# Designing an antibody Fv against ribosomal protein uL18

The target is bacterial large ribosomal subunit protein uL18: MFKKVDRKASRQKKQMSIRNKISGTPERPRLSVFRSNTNIFAQLIDDVNGVTLVSASTIDKALKGSIANGGNIEAAKAVGKAIAERAKEKGIDAIVFDRSGYKYTGRVAALADAAREAGLSF

The starting Fv, with heavy (HC) and light (LC) chains each numbered sequentially: VH: QVQLVQSGAEVKKPGASVKVSCKASGYIFTRTAMHWVRQAPGQGLEWMGYIILLSGITKYHQNFKDRVTMTRDTSISTAYMELSRLRSDDTAVYYCARNYYGFTVGSSLEYWGQGTTVTVSS VL: DIVMSQSPSSLSASVGDRVTITCKSSQSILHEDMGVYYLAWYQQKPGKSPKLLIYWSFIRSSGVPDRFSGSGSGTDFTLTISSLQPEDFATYYCQQTYSGLTFGQGTKLEIK

Computed backbone of the complex, before any changes:
């Protein structure tokens, strides 16, 4: 007897592909961005284990002394660079970007662009 | 548009079990954990534990560790909490709550279900 | 468990008053990499689910009025309502999210 199609296996493969595009793993974590009026926060998240692997923010001790305003484009670029540099120190080169419901403009775009310029692939 | 809708009220006898469901909509279910919190009549809030919705990894508060089981069905975006060997002091409103989107460590509970009243009486 | 001690346990106030509720953690809840305290404040009205007001000690959740503010450092945290409105009469809980989750015992805010 010859089986040509396994509909269950095909459905499971499609579900796994969708999960890979929208979920973070230890090897390709999810870059998640939050912003408030005065600050921006970034995290690389492993959704499998429910942990944050790397983080950076405008109130981070390393960044706070060099950032006058945590709510602007320049602050977002600094956070993007910092998260990328810290990711590389932990051997993380590729990520899945999650704009967390924000439009890809302004501070969110600046953060993502700076992270990409600093060497993260996405 | 995020919603957490819980199953209806339950009346149980001591020694029985109860399973409460929490159906989520309006967000990517597997990017969060689901927490369970209860509140006895006239009392404060008591955290019971969480489940990481992608992996199924759980963490239970020590007070419930031997009696609670948290599960989920990602295909219908539903989380479950089962509490066994019920006692009269388990009479409470049981809430599901989603952590703040995009960060599991330091998570605050951004969205709450409507609550499920469980009454345990002889 | 990290113990969260709220004070006062109850409070009577009038519309327009400034109200301060405090919360103290039994140990540090500072996340050093983020630079934030893992401290949240919730409002709960009778028969309703809790509502998140403040997270990371000072960030207002979406849709929360400006009259609500949070502050604190070390282990001492404060929720302030700058001018009470009729809808603010409720029970308030602090919560740490640093290690497990534990709630304060609550502060009931009643109309005078």
């Amino acid at each position: 007897m010859f089986k040509k199609v396994d509909r269950k296996a095909s459905r499971q493969k499609k579900q796994m592909s969708i999960r890979n595009k929208i979920s973070g793993t230890p090897e390709r974590p999810r870059l998640s961005v939050f912003r408030s009026n005065t600050n921006i926060f970034a995290q690389l998240i492993d959704d499998v284990n429910g942990v944050t692997l790397v983080s950076a923010s405008t109130i981070d001790k390393a960044l706070k002394g060099s950032i006058a305003n945590g709510g602007n484009i320049e602050a977002a670029k600094a956070v993007g660079k910092a998260i990328a540099e810290r990711a590389k120190e932990k051997g993380i080169d590729a990520i899945v970007f999650d704009r967390s419901g924000y439009k890809y403009t302004g501070r969110v775009a600046a953060l993502a662009d700076a992270a990409r310029e600093a060497g993260l692939s996405f | 548009q995020v919603q957490l809708v819980q199953s209806g009220a339950e009346v149980k006898k001591p020694g029985a079990s109860v399973k409460v469901s929490c159906k989520a909509s309006g967000y990517i279910f597997t990017r969060t954990a689901m927490h369970w919190v209860r509140q006895a009549p006239g009392q404060g809030l008591e955290w019971m534990g969480y489940i990481i919705l992608l992996s199924g990894i759980t963490k239970y508060h020590q007070n419930f560790k031997d009696r609670v089981t948290m599960t989920r069905d990602t295909s219908i975006s539903t989380a479950y909490m089962e509490l066994s060997r019920l006692r009269s002091d388990d009479t409470a409103v049981y809430y599901c709550a989603r952590n703040y989107y995009g960060f599991t460590v330091g998570s605050s509970l951004e969205y709450w279900g409507q609550g499920t009243t469980v009454t345990v009486s002889s | 468990d990290i113990v969260m001690s709220q004070s006062p346990s109850s409070l009577s106030a009038s519309v327009g008053d400034r109200v301060t509720i405090t919360c103290k953690s039994s140990q540090s809840i500072l996340h050093e990499d983020m630079g934030v305290y893992y401290l949240a404040w919730y409002q709960q009205k009778p028969g309703k689910s809790p509502k998140l007001l403040i997270y990371w000690s000072f960030i207002r959740s979406s849709g929360v009025p400006d009259r609500f503010s949070g502050s604190g450092s070390g282990t001492d945290f404060t929720l302030t309502i700058s001018s009470l409105q009729p809808e603010d009469f409720a029970t308030y809980y602090c919560q740490q999210t640093y290690s497990g989750l534990t709630f304060g015992q609550g502060t009931k805010l009643e109309i005078k």

Every structure and every effect on binding here is a computational prediction, not a measurement.

## 1. HC L54Y and F103L

Does the candidate with HC L54Y and F103L lose affinity relative to the starting design?

Result: Yes, predicted affinity is lost, so the starting design remains the incumbent. HC Tyr54 keeps leucine's contacts with target Asp47 and Val48 and adds Ser23. HC Phe103 lies against target Phe34 and Gln43, whereas leucine only grazes Gln43 and Gly50. HC Tyr100 also leaves target Phe34, so poorer coverage of that ring may contribute.

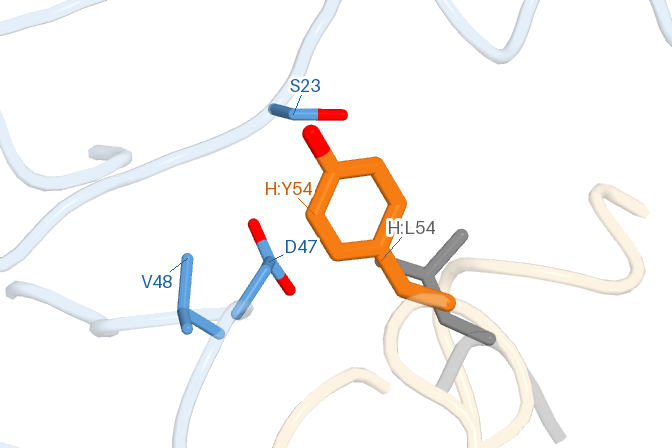
HC L54Y beside target Ser23, Asp47 and Val48, with the old side chain gray, the new one orange and target residues blue. Dashes in these pictures mark polar contacts in a single prediction; the text goes by what most predictions agree on, which may be fewer bonds.

## 2. HC L54K and V105T

Would HC L54K with V105T bind more weakly than the incumbent, or more strongly?

Result: More weakly, by prediction. HC Leu54 rests on target Asp47 and Val48, while lysine only brushes Ser23 and Asp47, forming no salt bridge. HC position 105 has no stable contact as valine or threonine. The pose shifts, and HC Phe103 gains target Gly50. Lost nonpolar packing at HC position 54 is a plausible cause.

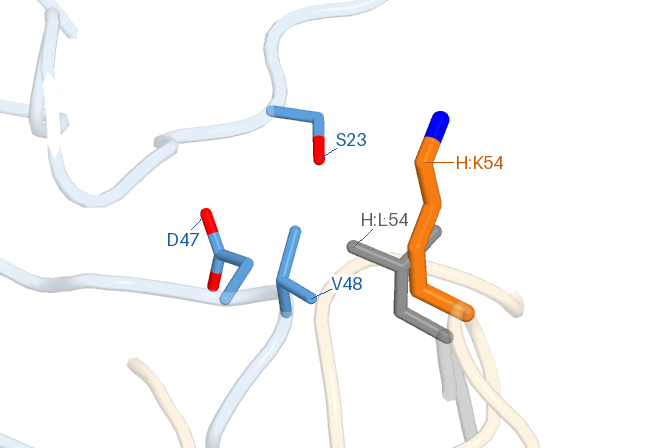
HC L54K with target Ser23, Asp47 and Val48.

## 3. HC I57K and F103K

Does HC I57K with F103K raise binding?

Result: It doesn't; predicted binding is flat, and the incumbent stays. HC Lys57 hydrogen-bonds to target Asn49, which isoleucine hardly reaches. HC Lys103 trades firm packing for glancing contacts with target Arg30, Phe34, Gln43 and Ile45, while HC Thr104 settles against target Ile45 and Thr52. Gains and losses may cancel.

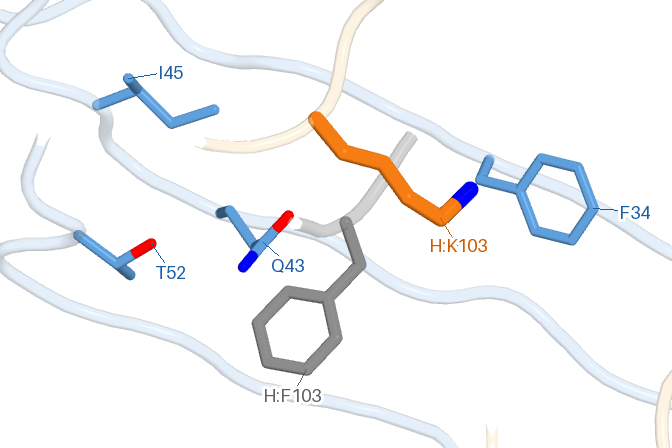
HC F103K with target Phe34, Gln43, Ile45 and Thr52.

## 4. HC Y100L and LC M34L

What do HC Y100L and LC M34L do to affinity?

Result: They raise predicted affinity, and this candidate becomes the incumbent. HC Leu100 gives up tyrosine's contact with target Phe34. LC Leu34 retains methionine's packing against target Phe41 and Ser55 and its backbone hydrogen bond to Ser57, and adds Gln43. Branched leucine may fit this patch better, though neither replacement is tested alone.

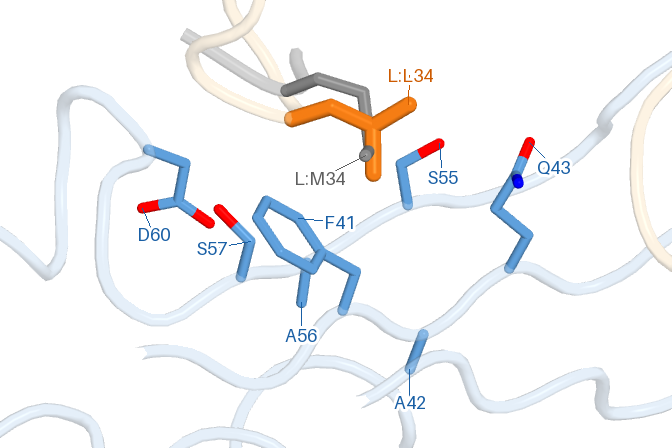
LC M34L with target Phe41, Gln43, Ser55 and Ser57.

## 5. HC L54Y and LC E32D

Can HC L54Y with LC E32D be regarded as beneficial?

Result: No, the pair is predicted to be inconsequential and is not kept. HC Tyr54 exchanges leucine's contact with target Asp47 for Asn20, Ser23 and Val48. The shorter LC Asp32 loses glutamate's salt bridge to target Lys61, and HC Arg31 no longer sits near the like charge of target Arg30. Broader packing and less repulsion may offset the lost bridge.

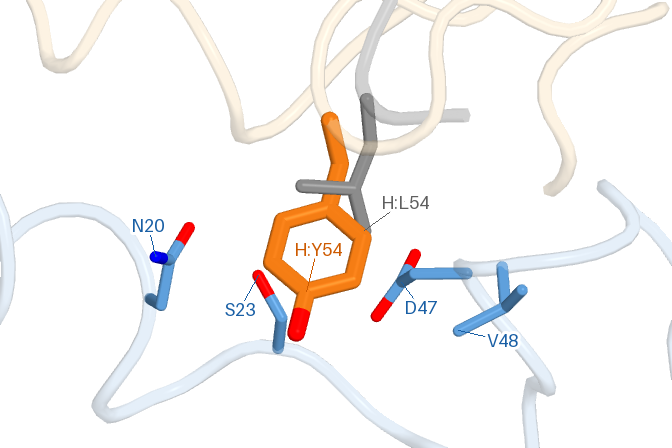
HC L54Y with target Asn20, Ser23, Asp47 and Val48.

## 6. HC R31E and T104V

Claim: the candidate with HC R31E and T104V binds about as well as the incumbent. True or false?

Result: True, as modelled, and the incumbent stands. HC Glu31 loses arginine's salt bridge to target Asp98 and most of its contact with Ile22, but also removes a positive charge beside target Arg30, which may compensate. At HC position 104, packing moves from target Thr52 to Val51.

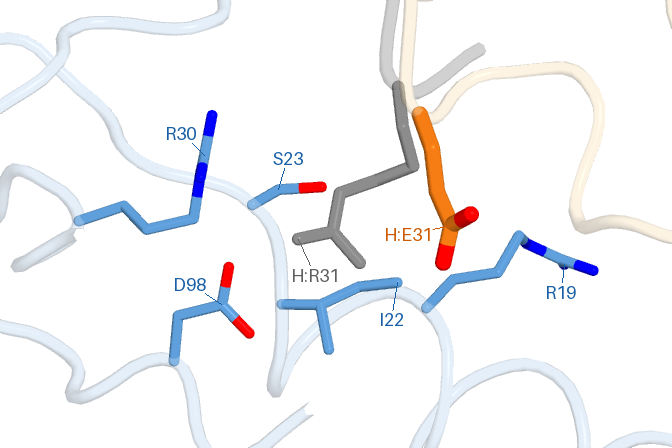
HC R31E with target Ile22, Arg30 and Asp98.

## 7. HC S55I and LC G35E

Does the candidate with HC S55I and LC G35E lose affinity?

Result: Yes, the predicted loss is large. No reliable pose emerges, so the new contacts are unknown. In the incumbent, HC Ser55 sits against target Val48 and hydrogen-bonds to its backbone, a bond isoleucine's side chain cannot make. LC Gly35 skims target Ser57, Ile59 and Asp60, where glutamate might meet crowding or repulsion.

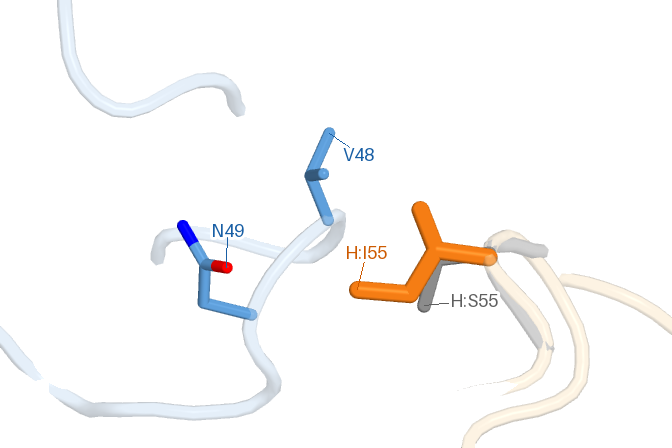
HC S55I laid onto the earlier design's pose, with target Val48 and Asn49.

## 8. HC L54F, HC Y101K and LC G35N

Would HC L54F, HC Y101K and LC G35N make binding weaker or stronger?

Result: Weaker, the prediction says. HC Phe54 adds target Ser23 and Val48 to leucine's Asp47 contact. HC Lys101 reaches target Ser100, where tyrosine has no lasting contact, and LC Asn35 hydrogen-bonds to the backbone of target Ile59. However, LC Asp33 loses target Ser55 and LC Leu34 loses target Gln43. Disturbing this LC loop may outweigh the gains.

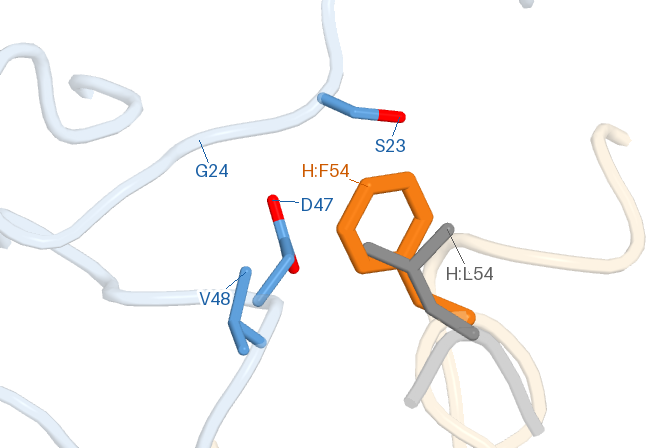
HC L54F with target Ser23, Gly24, Asp47 and Val48.

## 9. HC I52S and LC Y55V

Does HC I52S with LC Y55V raise binding?

Result: It doesn't; it sharply lowers predicted binding, and the Fv cannot be placed with confidence. In the incumbent, HC Ile52 leans on target Asn49, and the framework residue LC Tyr55 lightly touches target Phe34. Both replacements remove bulk, possibly costing packing or support for the binding loops.

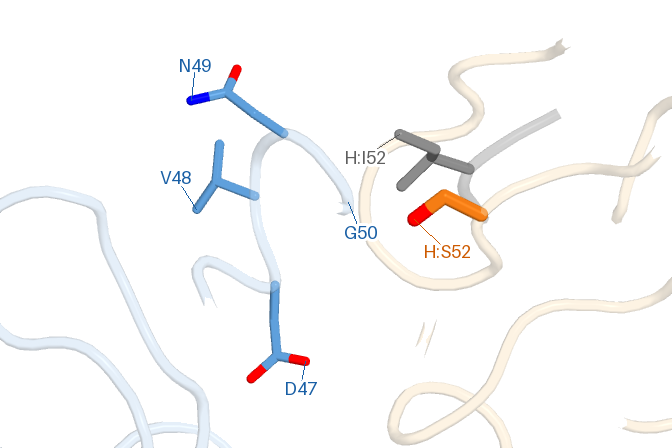
HC I52S with target Asp47, Val48, Asn49 and Gly50.

## 10. HC G102K, F103R and T104Y

What do HC G102K, F103R and T104Y do to affinity?

Result: They greatly lower predicted affinity, leaving no trustworthy pose. In the incumbent's CDR-H3 loop, HC Gly102 makes a backbone hydrogen bond to target Ser32, HC Phe103 meets target Phe34, and HC Thr104 meets target Thr52. Three large side chains, two of them positive, may not fit so close to the target's strands.

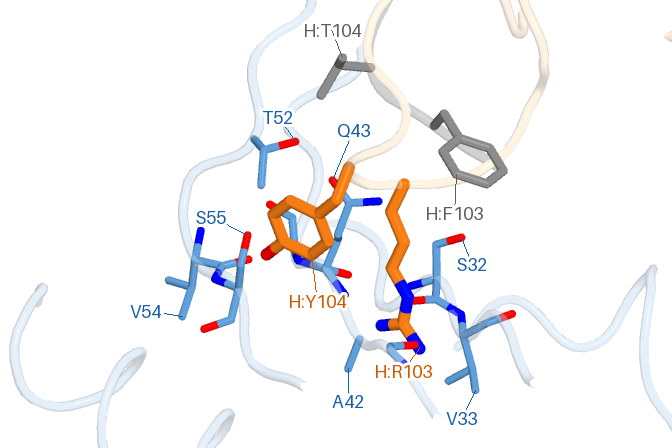
HC T104Y and F103R laid onto the earlier design's pose, with target Ser32, Phe41, Gln43 and Thr52.

## 11. HC I52K and LC L34E

Can HC I52K with LC L34E be considered beneficial?

Result: No, it is predicted to be highly detrimental, and the binding geometry becomes uncertain. Charges replace two nonpolar contacts: HC Ile52 on target Asn49, and LC Leu34 on target Phe41, Gln43 and Ser55. Stripping water from a charged group is costly, which could matter at either site.

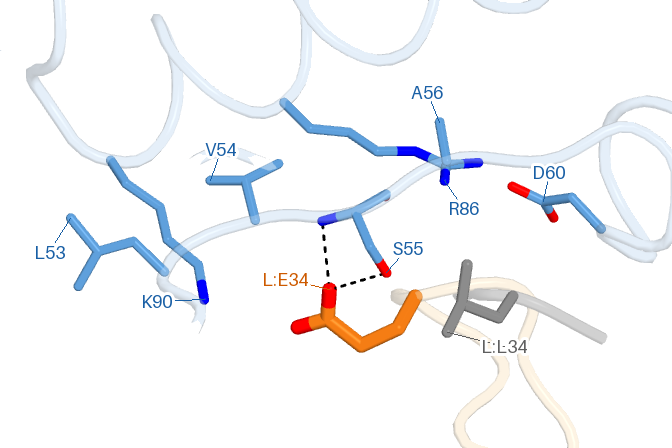
LC L34E with target Ser55, Ala56, Asp60, Arg86 and Lys90.

## 12. HC L54Y, LC D33G and LC I59F

Claim: HC L54Y, LC D33G and LC I59F together leave binding about equal. True or false?

Result: False; the candidate is predicted to bind better and becomes the incumbent. HC Tyr54 swaps target Asp47 for Ser23 and Val48. LC Gly33 makes a backbone hydrogen bond to target Ser55 in place of aspartate's packing. LC Phe59 keeps isoleucine's contact with target Phe34 and adds Ser36 and Phe41. Both glycine's flexibility and wider aromatic packing may help.

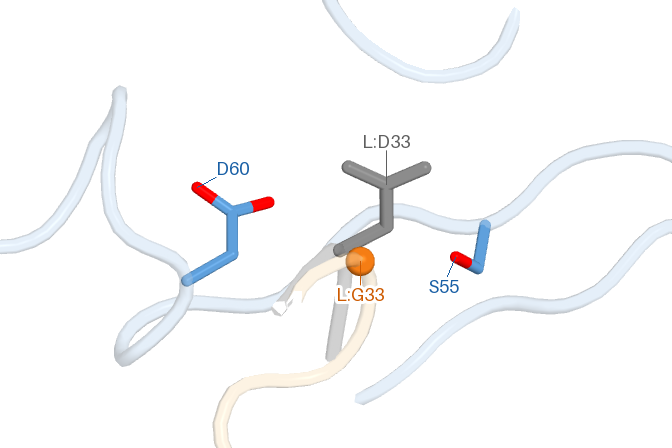
LC D33G with target Ser55 and Asp60.

## 13. HC Y54K and Y101R

Does the candidate with HC Y54K and Y101R lose affinity?

Result: Yes, computed affinity falls. HC Lys54 merely grazes target Ser23, where tyrosine covers both Ser23 and Val48, and HC Ser55 also stops packing against target Val48. HC Arg101 loses tyrosine's faint contacts with target Asp98 and Ser100. As in candidate 2, lysine seems a poor packer at HC position 54.

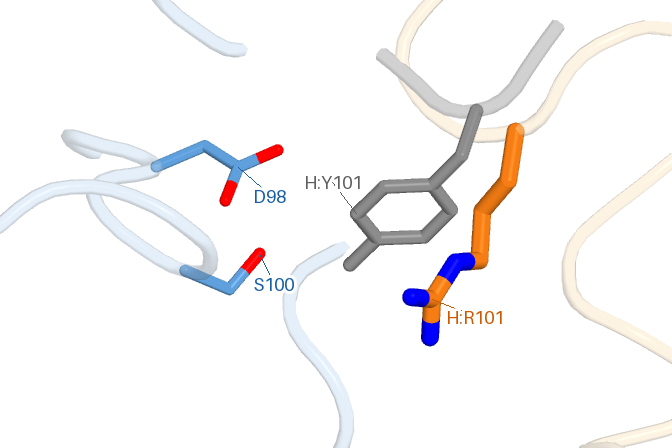
HC Y101R with target Asp98 and Ser100.

## 14. HC I28T and LC Y55F

Would HC I28T with LC Y55F bind more weakly than the incumbent, or more strongly?

Result: More strongly, as modelled, and both replacements join the incumbent. HC Thr28 gives up isoleucine's contact with target Arg19, while LC Phe55 stays against target Phe34 without tyrosine's hydroxyl. HC Gly102 gains a backbone hydrogen bond to target Arg30, so the benefit may be indirect.

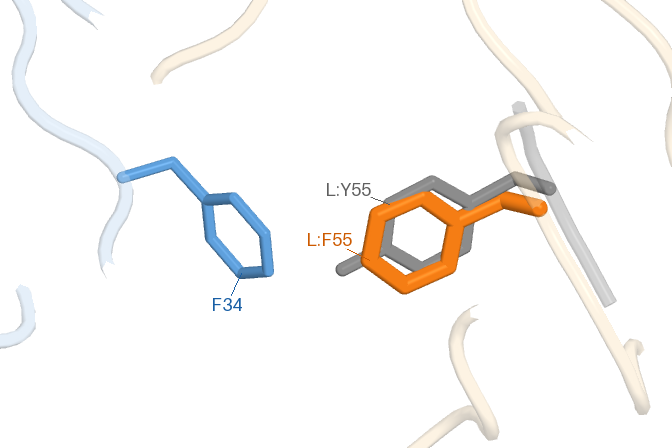
LC Y55F with target Phe34.

## 15. HC S108A and LC H31Y

Does HC S108A with LC H31Y raise binding?

Result: It does, by prediction, making this the new incumbent. HC position 108 has no persistent target contact before or after. LC Tyr31 brushes target Thr52 and Ser55, where histidine brushes only Ser55. These contacts do not explain the gain.

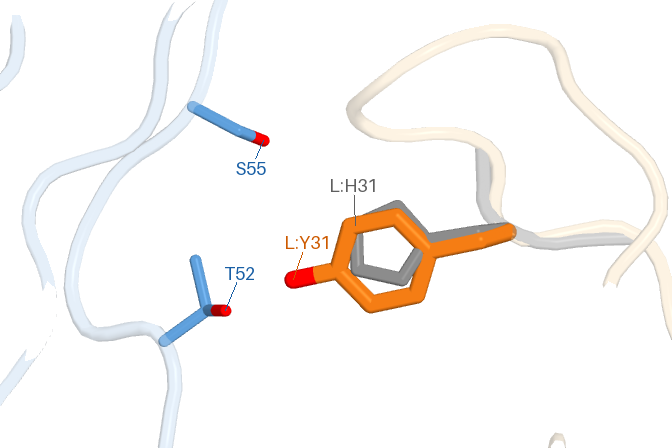
LC H31Y with target Thr52 and Ser55.

## 16. HC I57F and LC L34D

What do HC I57F and LC L34D do to affinity?

Result: They lower predicted affinity steeply. HC Phe57 firms up a marginal contact with target Val48. LC Asp34 hydrogen-bonds to target Ser55 and contacts Ala56, but loses leucine's hold on Phe41, Gln43 and Ser57. The pose shifts: among other changes, HC Ile52 moves from target Asn49 to Asp47, and HC Tyr54 leaves target Val48. As in candidate 11, an acid appears ill suited to the patch around target Phe41.

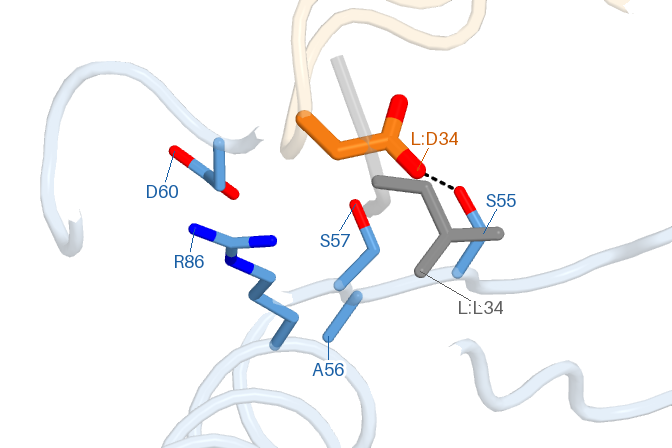
LC L34D with target Ser55, Ala56 and Ser57, the old binder laid onto the new pose.

## 17. LC L34M and G35H

Can LC L34M with G35H be regarded as beneficial?

Result: No, the pair is predicted to be strongly detrimental. LC Met34 keeps target Gln43 and Ser55 but loses Phe41 and the backbone bond to Ser57. LC His35 rests on target Lys61, whereas glycine skims Ser57, Ile59 and Asp60. Methionine makes both lost contacts in the starting design, which suggests, without proving, that histidine displaces the loop.

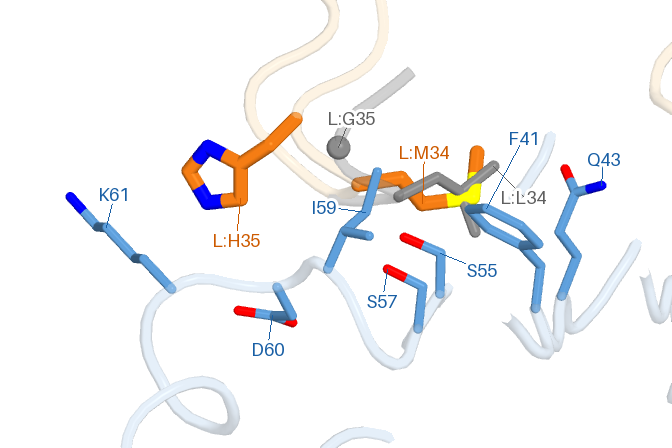
LC L34M and G35H with target Phe41, Gln43, Ser55, Ser57 and Lys61.

## The final design

Candidate 15 is the best overall, with a confidently modelled interface and far better predicted binding than the start. It carries HC I28T, L54Y, Y100L and S108A, and LC H31Y, D33G, M34L, Y55F and I59F.

Its sequence: VH: QVQLVQSGAEVKKPGASVKVSCKASGYTFTRTAMHWVRQAPGQGLEWMGYIILYSGITKYHQNFKDRVTMTRDTSISTAYMELSRLRSDDTAVYYCARNLYGFTVGSALEYWGQGTTVTVSS VL: DIVMSQSPSSLSASVGDRVTITCKSSQSILYEGLGVYYLAWYQQKPGKSPKLLIFWSFFRSSGVPDRFSGSGSGTDFTLTISSLQPEDFATYYCQQTYSGLTFGQGTKLEIK

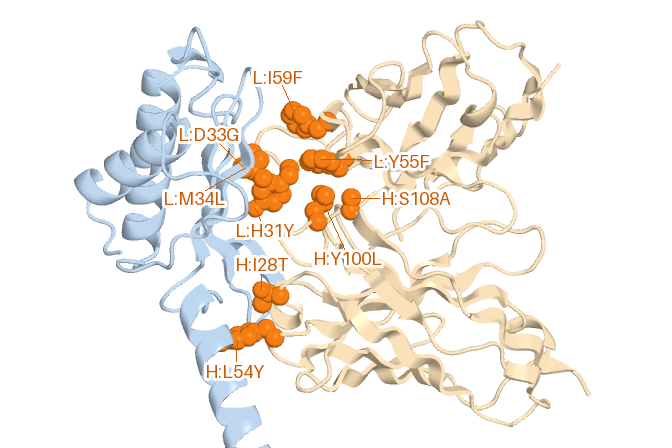
The final complex, target pale blue and binder pale orange, with side chains that differ from the start as orange spheres.

## What this target wants from a binder

The predictions favor aromatic rings around target Phe34, supplied by HC Phe103 and LC Phe55, Trp56 and Phe59, the last two also reaching target Phe41. They favor nonpolar LC Leu34 against target Phe41, Gln43 and Ser55, with a glycine on each side. Backbone hydrogen bonds tie LC Gly33 to target Ser55, LC Leu34 to target Ser57, and HC Gly102 to target Arg30 and Ser32.

Around target Val48 and Asn49, the favored arrangement has uncharged packing side chains, HC Ile52 and Tyr54, beside the small hydrogen-bonding HC Ser55. HC Arg31 forms a salt bridge with target Asp98 but appears replaceable.

Because replacements come in groups, advice on single positions is inferred. The predictions argue against acids at LC position 34, anything larger than glycine at LC position 35, and lysine at HC position 54. They also disfavor candidates that make HC Ile52 polar, enlarge HC Ser55, remove the ring at LC position 55, or crowd HC positions 102 to 104 with bulk and positive charge.